# Mutating a minibinder against YjbR

Target, the YjbR protein: MADADDVRRLALALPDVVEIDSEGFDFRVGGKGFVWSYPERTPGTPRRIRTDIAVLYVGDEAEKQALLLGEPELFFTTSGYDGLPLVMLRLAQVDVARLEELVTDAWHMRVPDTLVGEPDGADPVSPGLSGAEQ

Starting minibinder: SIMEDPAFIFALDEAAELINFPLGIPPEEVKERFKRFARERGYEKQLGAEKDPQRLAALFASVISEFYEELSAQ

This is the structural model for those sequences.
């Protein structure tokens, strides 16, 4: 089963990932976060940073709901996250192989094409300045 | 105005911090831009008129989703 050290190892193994200094962990690519520590909020108290729970960027609402419904022991949300492409992951409940898949997928969704050297969906006109058209 | 309601202020504070992580936009700027967005689109009035808590929460989530997509496209 996984923990915050596994998140850090797996995130930093991906290209161009930067860790932002925080009370927990916060990993970004191209200035955009894809996995970070859960900021637990309780009305009337300061927020508490949980390092045993990761907030994970997801592709869209359909993916978010599939994770929540299919693996409720791993994933949860709160009303404050409604309408955002984010889901919480219980690190102690996920094996490292599954965590690697989730972290890598989130990174893929946040990495700009310019960082990986390939324009997304634009091979024939890459880099967009090259001449020939059909 | 719904913008002066303490429960709404708390919900918007949370949303602004959660939008900061993936987009890097400061939470106070997120809140300011949200208020302008909601006013221009008529959402401020719709949110203020909804009296059922569950329907209000669903409406807020829908408005937040649209706002997030607009911010992320900039």
């Amino acid at each position: 089963m996984a923990d915050a050290d596994d998140v850090r190892r797996l995130a930093l193994a991906l290209p161009d990932v930067v860790e932002i200094d925080s009370e927990g962990f916060d990993f970004r690519v191209g200035g955009k976060g894809f996995v970070w520590s859960y900021p637990e909020r309780t009305p009337g108290t300061p927020r508490r940073i949980r390092t045993d729970i990761a907030v994970l960027y997801v592709g869209d609402e359909a993916e978010k709901q599939a994770l929540l419904l299919g693996e409720p022991e791993l994933f949860f949300t709160t009303s404050g996250y409604d309408g955002l492409p984010l889901v919480m992951l219980r690190l102690a409940q996920v094996d490292v192989a599954r965590l690697e898949e989730l972290v890598t997928d989130a990174w893929h969704m946040r990495v700009p094409d310019t960082l990986v050297g390939e324009p997304d969906g634009a091979d024939p006109v890459s880099p967009g300045l090259s001449g020939a058209e059909q | 105005s719904i913008m002066e309601d303490p429960a709404f202020i708390f919900a918007l504070d949370e949303a602004a911090e959660l939008i900061n992580f993936p987009l890097g936009i400061p939470p106070e700027e997120v809140k300011e831009r949200f208020k302008r967005f909601a006013r221009e689109r008529g959402y401020e009035k719709q949110l203020g008129a909804e009296k059922d808590p569950q329907r209000l929460a669903a409406l807020f989530a829908s408005v937040i989703s649209e706002f997030y997509e607009e911010l992320s496209a900039q």

All structures and binding outcomes here come from computation, not from experiment.

## Design 1: Ile19Thr

Ile19Thr, in binder helix 1, ranks far worse than the starting sequence. Ile19 rests against target Leu84, whereas the mutant cannot be placed reliably on the target. A smaller, polar side chain probably makes a poor partner for that leucine.

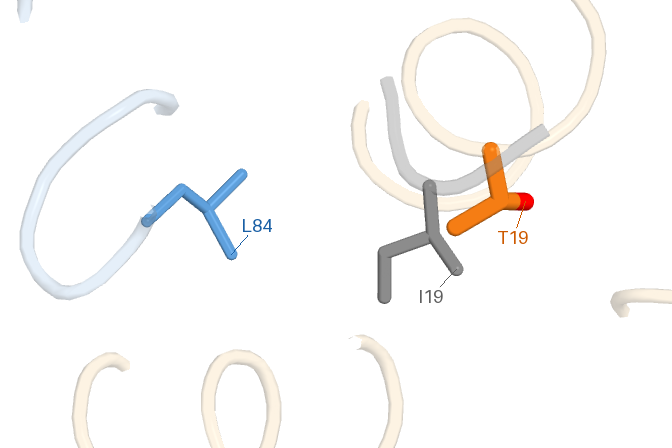
Ile19Thr beside target Leu84, with the old side chain gray, the new one orange and the target blue. The close-ups each come from a single predicted structure, whose polar contacts are dashed; the text counts only contacts that most of the models share.

## Design 2: Tyr68Leu

With Tyr68Leu in helix 4, predicted affinity decreases sharply. Tyr68 covers target Leu84 and Pro85, and leucine yields no trustworthy binding geometry. This nonpolar patch may need the reach and broad face of a ring.

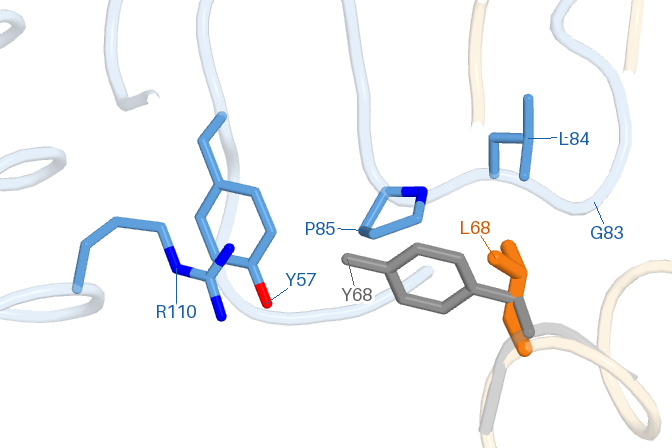
Tyr68Leu overlaid on the earlier pose, with target Tyr57, Gly83, Leu84, Pro85 and Arg110.

## Design 3: Ala15Lys

Ala15Lys in helix 1 greatly outperforms the parent sequence in silico and is carried forward. Alanine has no lasting target contact. Lysine lies against target Gly80 and hydrogen-bonds to the backbone of Ser79, Gly80 and Asp82. Its length probably brings the charged amino group within reach of their carbonyl oxygens.

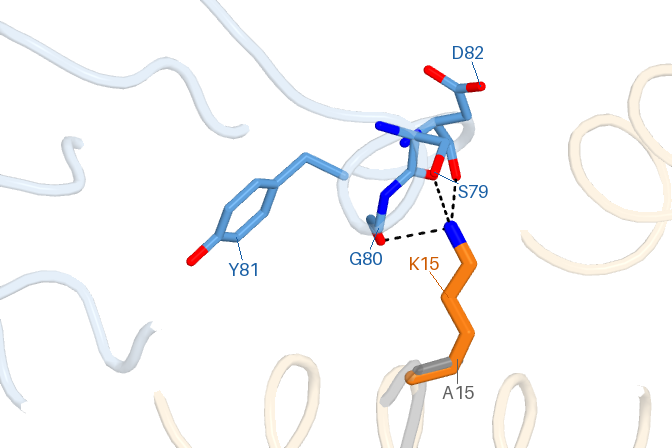
Ala15Lys with target Ser79, Gly80, Tyr81 and Asp82.

## Design 4: Ser72Thr

Ser72Thr in helix 4 ranks far worse than the new parent sequence. Serine only grazes target Lys32, and threonine has no persistent partner. Binder Pro22 loses target Leu86 while binder Leu18 regains target Leu84, but these shifts do not explain so large a drop.

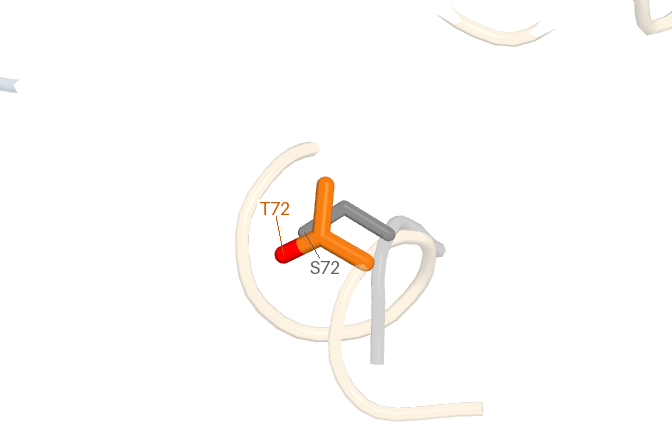
Ser72Thr, with no target residue near enough to be drawn.

## Design 5: Pro22Tyr

Predicted affinity decreases steeply with Pro22Tyr in helix 1. Proline nestles against target Trp36, Tyr57 and Leu86. Tyrosine instead meets Leu84, Pro85 and Arg110, keeping the backbone hydrogen bond to Arg110. The aromatic ring seems too bulky for the site proline occupies.

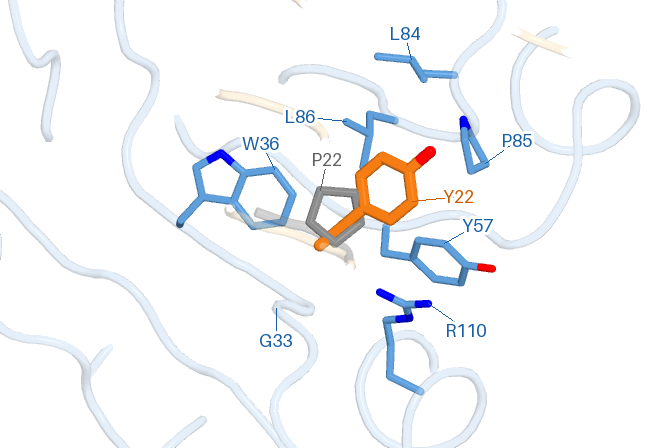
Pro22Tyr with target Trp36, Tyr57, Leu84, Pro85, Leu86 and Arg110.

## Design 6: Ile64Trp

Ile64Trp in helix 4 underperforms badly in silico. Isoleucine touches target Gly83 and Leu84, and tryptophan keeps only Leu84. Binder Ser65 and Tyr68 gain hydrogen bonds, but Lys15 loses those to target Gly80 and Asp82, and binder Ile19 leaves Leu84. The large indole may push the helices out of position.

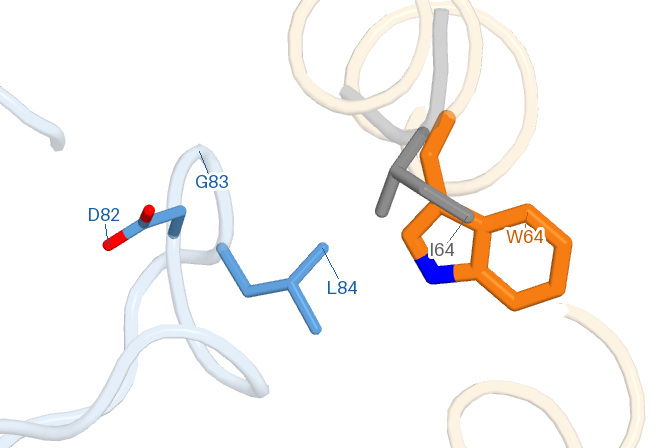
Ile64Trp beside target Asp82, Gly83 and Leu84.

## Design 7: Lys15Ser

The Lys15Ser mutation ranks far worse. Serine makes no stable target contact, so the hydrogen bonds to the backbone of target Ser79, Gly80 and Asp82 disappear. A hydroxyl can donate such a bond, but this side chain is probably too short.

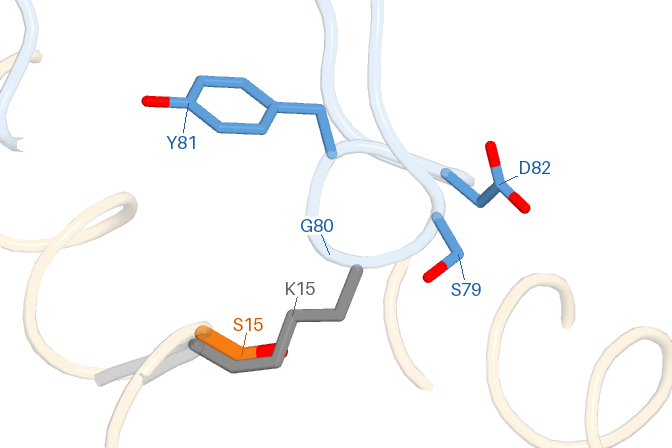
Lys15Ser with target Ser79, Gly80, Tyr81 and Asp82.

## Design 8: Pro22Ala

Predicted affinity increases with Pro22Ala, which joins Ala15Lys in the parent sequence. Alanine gives up proline's packing against target Trp36, Tyr57 and Leu86, keeps the bond to Arg110, and adds a main-chain hydrogen bond with target Gly33. Removing proline's ring frees the backbone amide and may let this segment settle more comfortably without adding bulk.

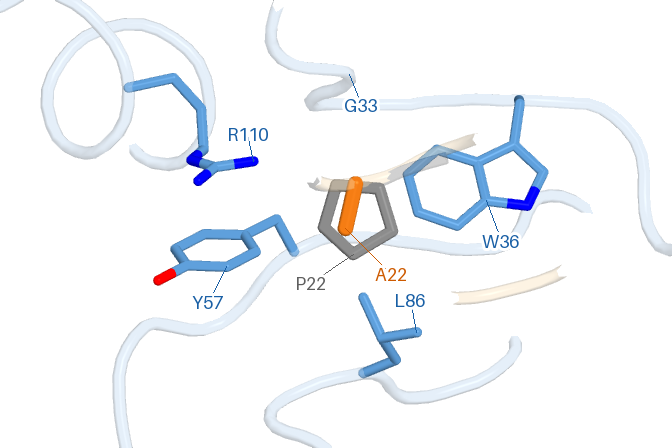
Pro22Ala with target Gly33, Trp36, Tyr57, Leu86 and Arg110.

## Design 9: Glu17Tyr

Glu17Tyr in helix 1 ranks about level with the parent sequence and is not kept. Tyrosine preserves packing against target Pro39 and Arg47 but loses the salt bridges to Arg41 and Arg47. Binder Asp13 picks up both arginines, which may compensate.

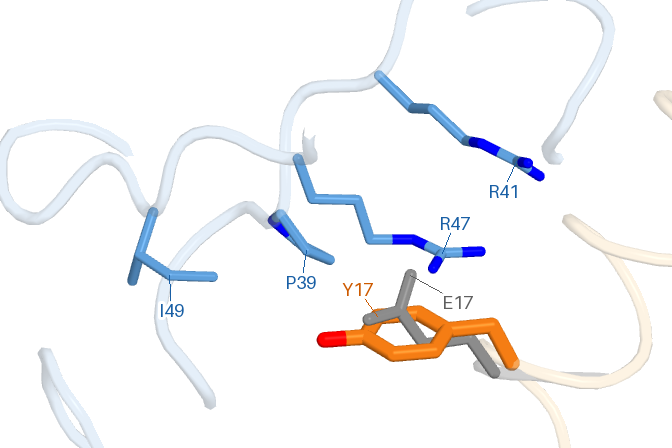
Glu17Tyr with target Pro39, Arg41, Arg47 and Ile49.

## Design 10: Lys15Gly

Lys15Gly underperforms the parent sequence in silico. Glycine has no side chain to reach target Ser79, Gly80 and Asp82, and binder Ile19 and Ile64 both lose target Leu84. Lysine's hydrogen bonds plausibly help seat the neighbouring hydrophobic residues.

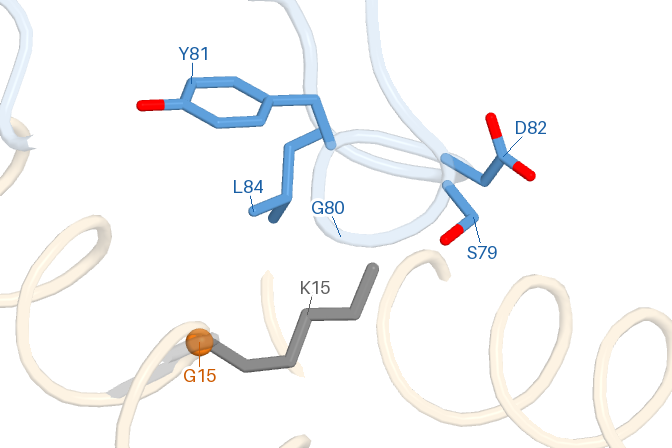
Lys15Gly with target Ser79, Gly80, Tyr81, Asp82 and Leu84.

## Design 11: Ser65Thr

Ser65Thr in helix 4 leaves predicted affinity essentially unchanged, so serine stays. Serine sits against target Gly83, while threonine hydrogen-bonds to that residue's backbone. Either small hydroxyl side chain appears to fit.

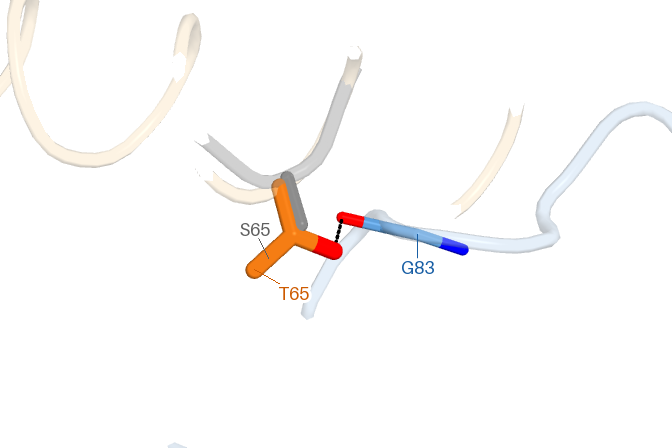
Ser65Thr beside target Gly83.

## Design 12: Phe21Tyr

In silico, Phe21Tyr in helix 1 performs much like the parent sequence, which is retained. Both rings contact target Asp26 and Trp36, and both residues share a main-chain hydrogen bond with target Gly33. The added hydroxyl finds no new partner.

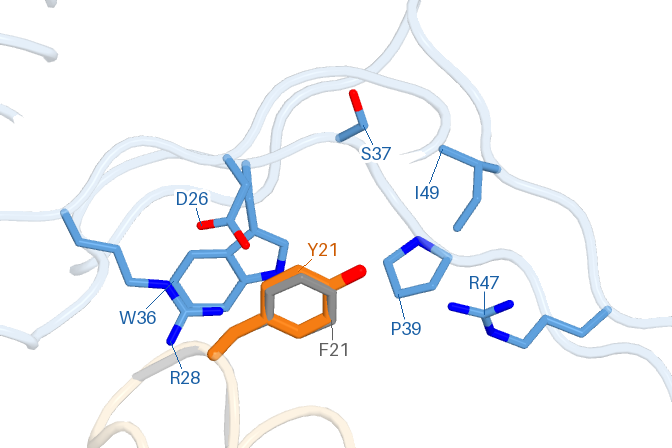
Phe21Tyr with target residues including Asp26, Arg28, Trp36 and Pro39.

## Design 13: Leu23Asp

The ranking hardly moves with Leu23Asp in helix 1, and the mutation is set aside. Leucine only brushes target Gly31, Lys32 and Arg110, whereas aspartate forms salt bridges with Lys32 and Arg110. The gain may be offset by the cost of shedding water, or by the lost hydrogen bond from binder Asn20's backbone to target Arg28.

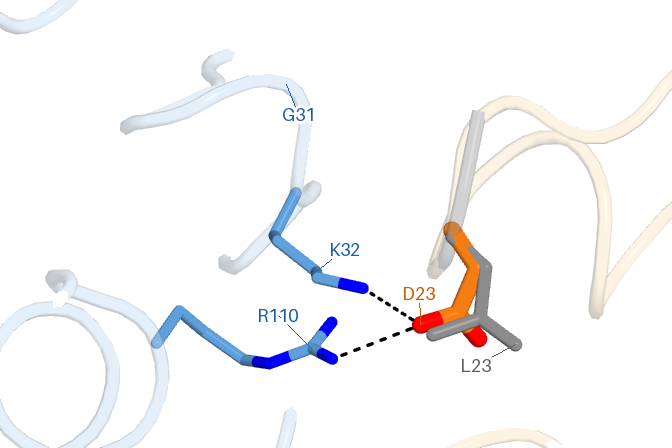
Leu23Asp with target Gly31, Lys32 and Arg110.

## Design 14: Lys15His

Lys15His brings a large decrease in predicted affinity. Histidine keeps the hydrogen bond to target Gly80 and touches Leu84, but misses Ser79 and Asp82. Binder Ala22 also loses its bond with target Gly33. The shorter, stiffer, mostly neutral imidazole seems unable to stand in for lysine's charged tip.

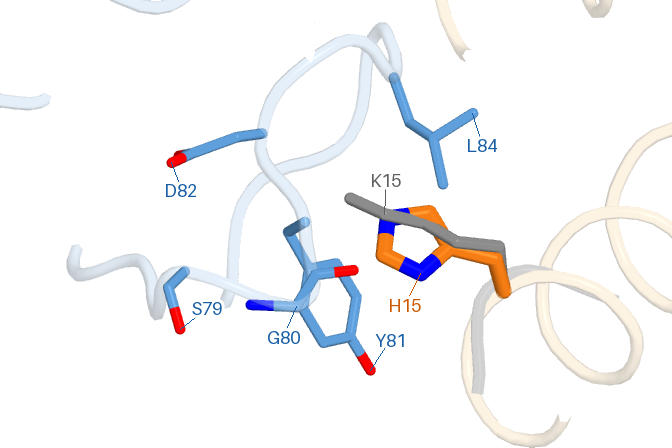
Lys15His with target Ser79, Gly80, Tyr81, Asp82 and Leu84.

## Design 15: Gly24Gln

Gly24Gln, in the loop after helix 1, ranks about the same and is not adopted. Glycine skims target Arg28 and Gly31, while glutamine hydrogen-bonds to Arg28 and leans on Gly31. Binder Asn20 loses its own bond to Arg28, so the exchange may simply cancel out.

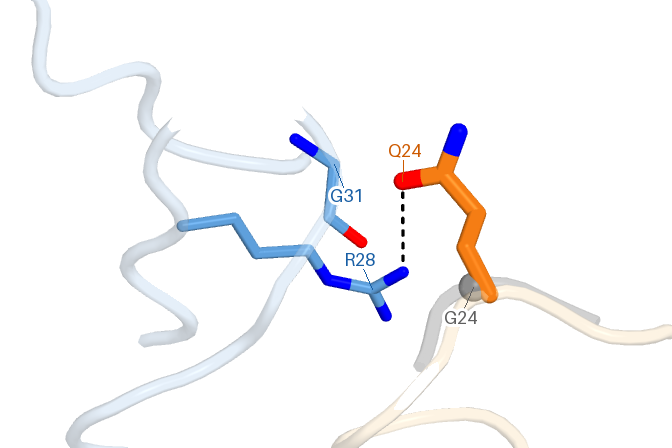
Gly24Gln beside target Arg28 and Gly31.

## Design 16: Ala22Trp

Ala22Trp underperforms in silico by a wide margin. Tryptophan reaches target Tyr57 and Pro85 but loses alanine's bond with Gly33. Binder Lys15 gives up its bond to target Ser79 and its packing against Gly80, and binder Ile19 leaves target Leu84. As with tyrosine, a bulky, rigid ring probably distorts the fit.

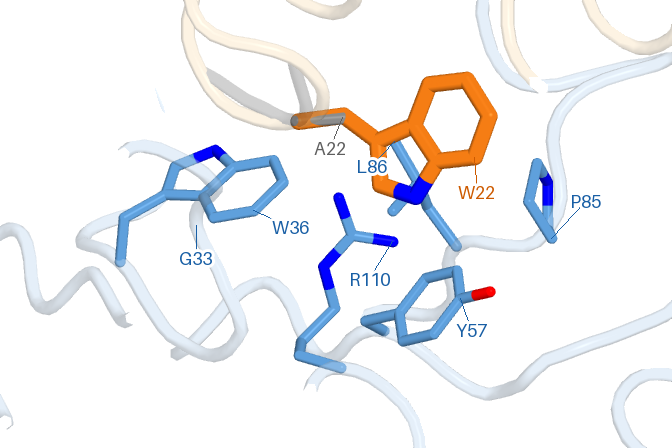
Ala22Trp with target Gly33, Trp36, Tyr57, Pro85, Leu86 and Arg110.

## Design 17: Glu17Asn

Predicted affinity holds roughly steady with Glu17Asn, and glutamate stays. Asparagine loses the packing and salt bridges around target Pro39, Arg41 and Arg47, keeping only a faint contact with Arg41. Binder Asp13 again pairs with Arg41, perhaps covering the loss.

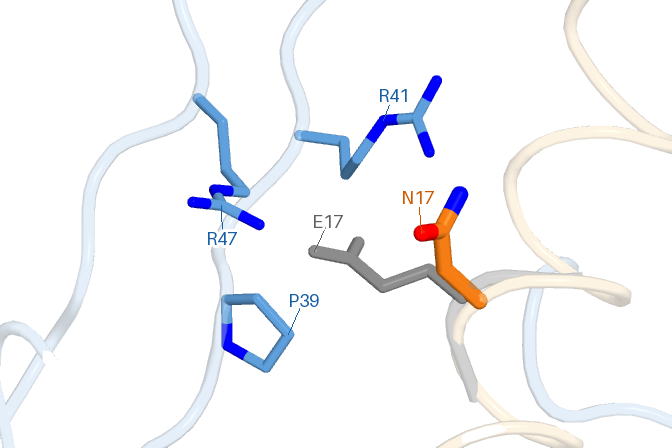
Glu17Asn with target Pro39, Arg41 and Arg47.

## Design 18: Ala22Met

Ala22Met ranks alongside the parent sequence without replacing it. Methionine lacks alanine's bond with target Gly33 but spreads across Trp36, Tyr57, Leu84, Pro85 and Leu86. As with the aromatic mutations here, binder Lys15 loses target Ser79 and binder Ile19 loses target Leu84. The flexible chain may recover enough packing to balance those losses.

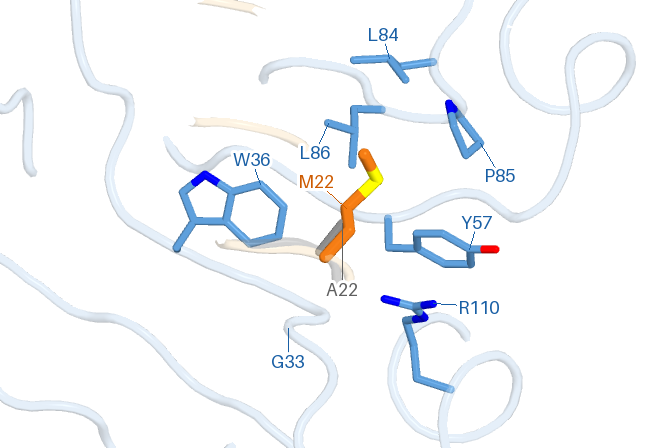
Ala22Met with target Gly33, Trp36, Tyr57, Leu84, Pro85, Leu86 and Arg110.

## What YjbR wants from a binder

The best sequence is design 8, which carries Ala15Lys and Pro22Ala and ranks far better than the start, with a confidently predicted interface.

Final sequence: SIMEDPAFIFALDEKAELINFALGIPPEEVKERFKRFARERGYEKQLGAEKDPQRLAALFASVISEFYEELSAQ

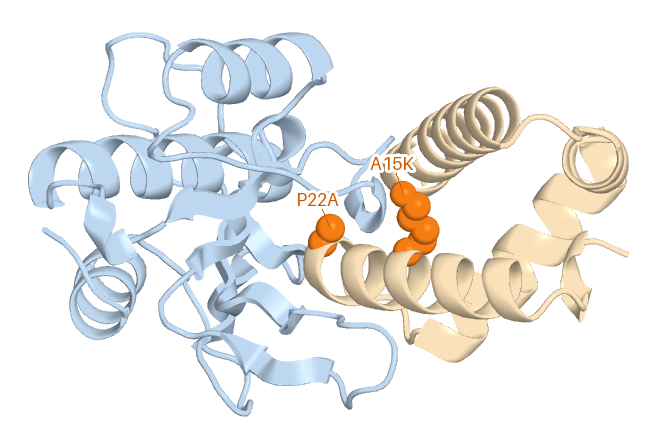
The final complex, with the target pale blue, the binder pale orange and the Ala15Lys and Pro22Ala side chains as orange spheres.

The predictions favor a binder that grips the target stretch from Ser79 to Pro85. Binder position 15 does best with lysine, whose long, charged side chain reaches the target backbone. Alanine, glycine, serine and histidine all fall short. Around target Leu84 and Pro85, the favored binder residues are hydrophobic Ile19 and Ile64 and aromatic Tyr68. Threonine at 19, tryptophan at 64 and leucine at 68 are best avoided, as is threonine at 72, for unclear reasons.

At binder position 22, near target Gly33 and Arg110, the predictions prefer small alanine to proline, tolerate flexible methionine and strongly disfavor tyrosine and tryptophan. Binder position 21 accepts phenylalanine or tyrosine against target Trp36. The mutations tried at binder positions 17, 23, 24 and 65 change little, so an added salt bridge or hydrogen bond does not by itself raise predicted affinity.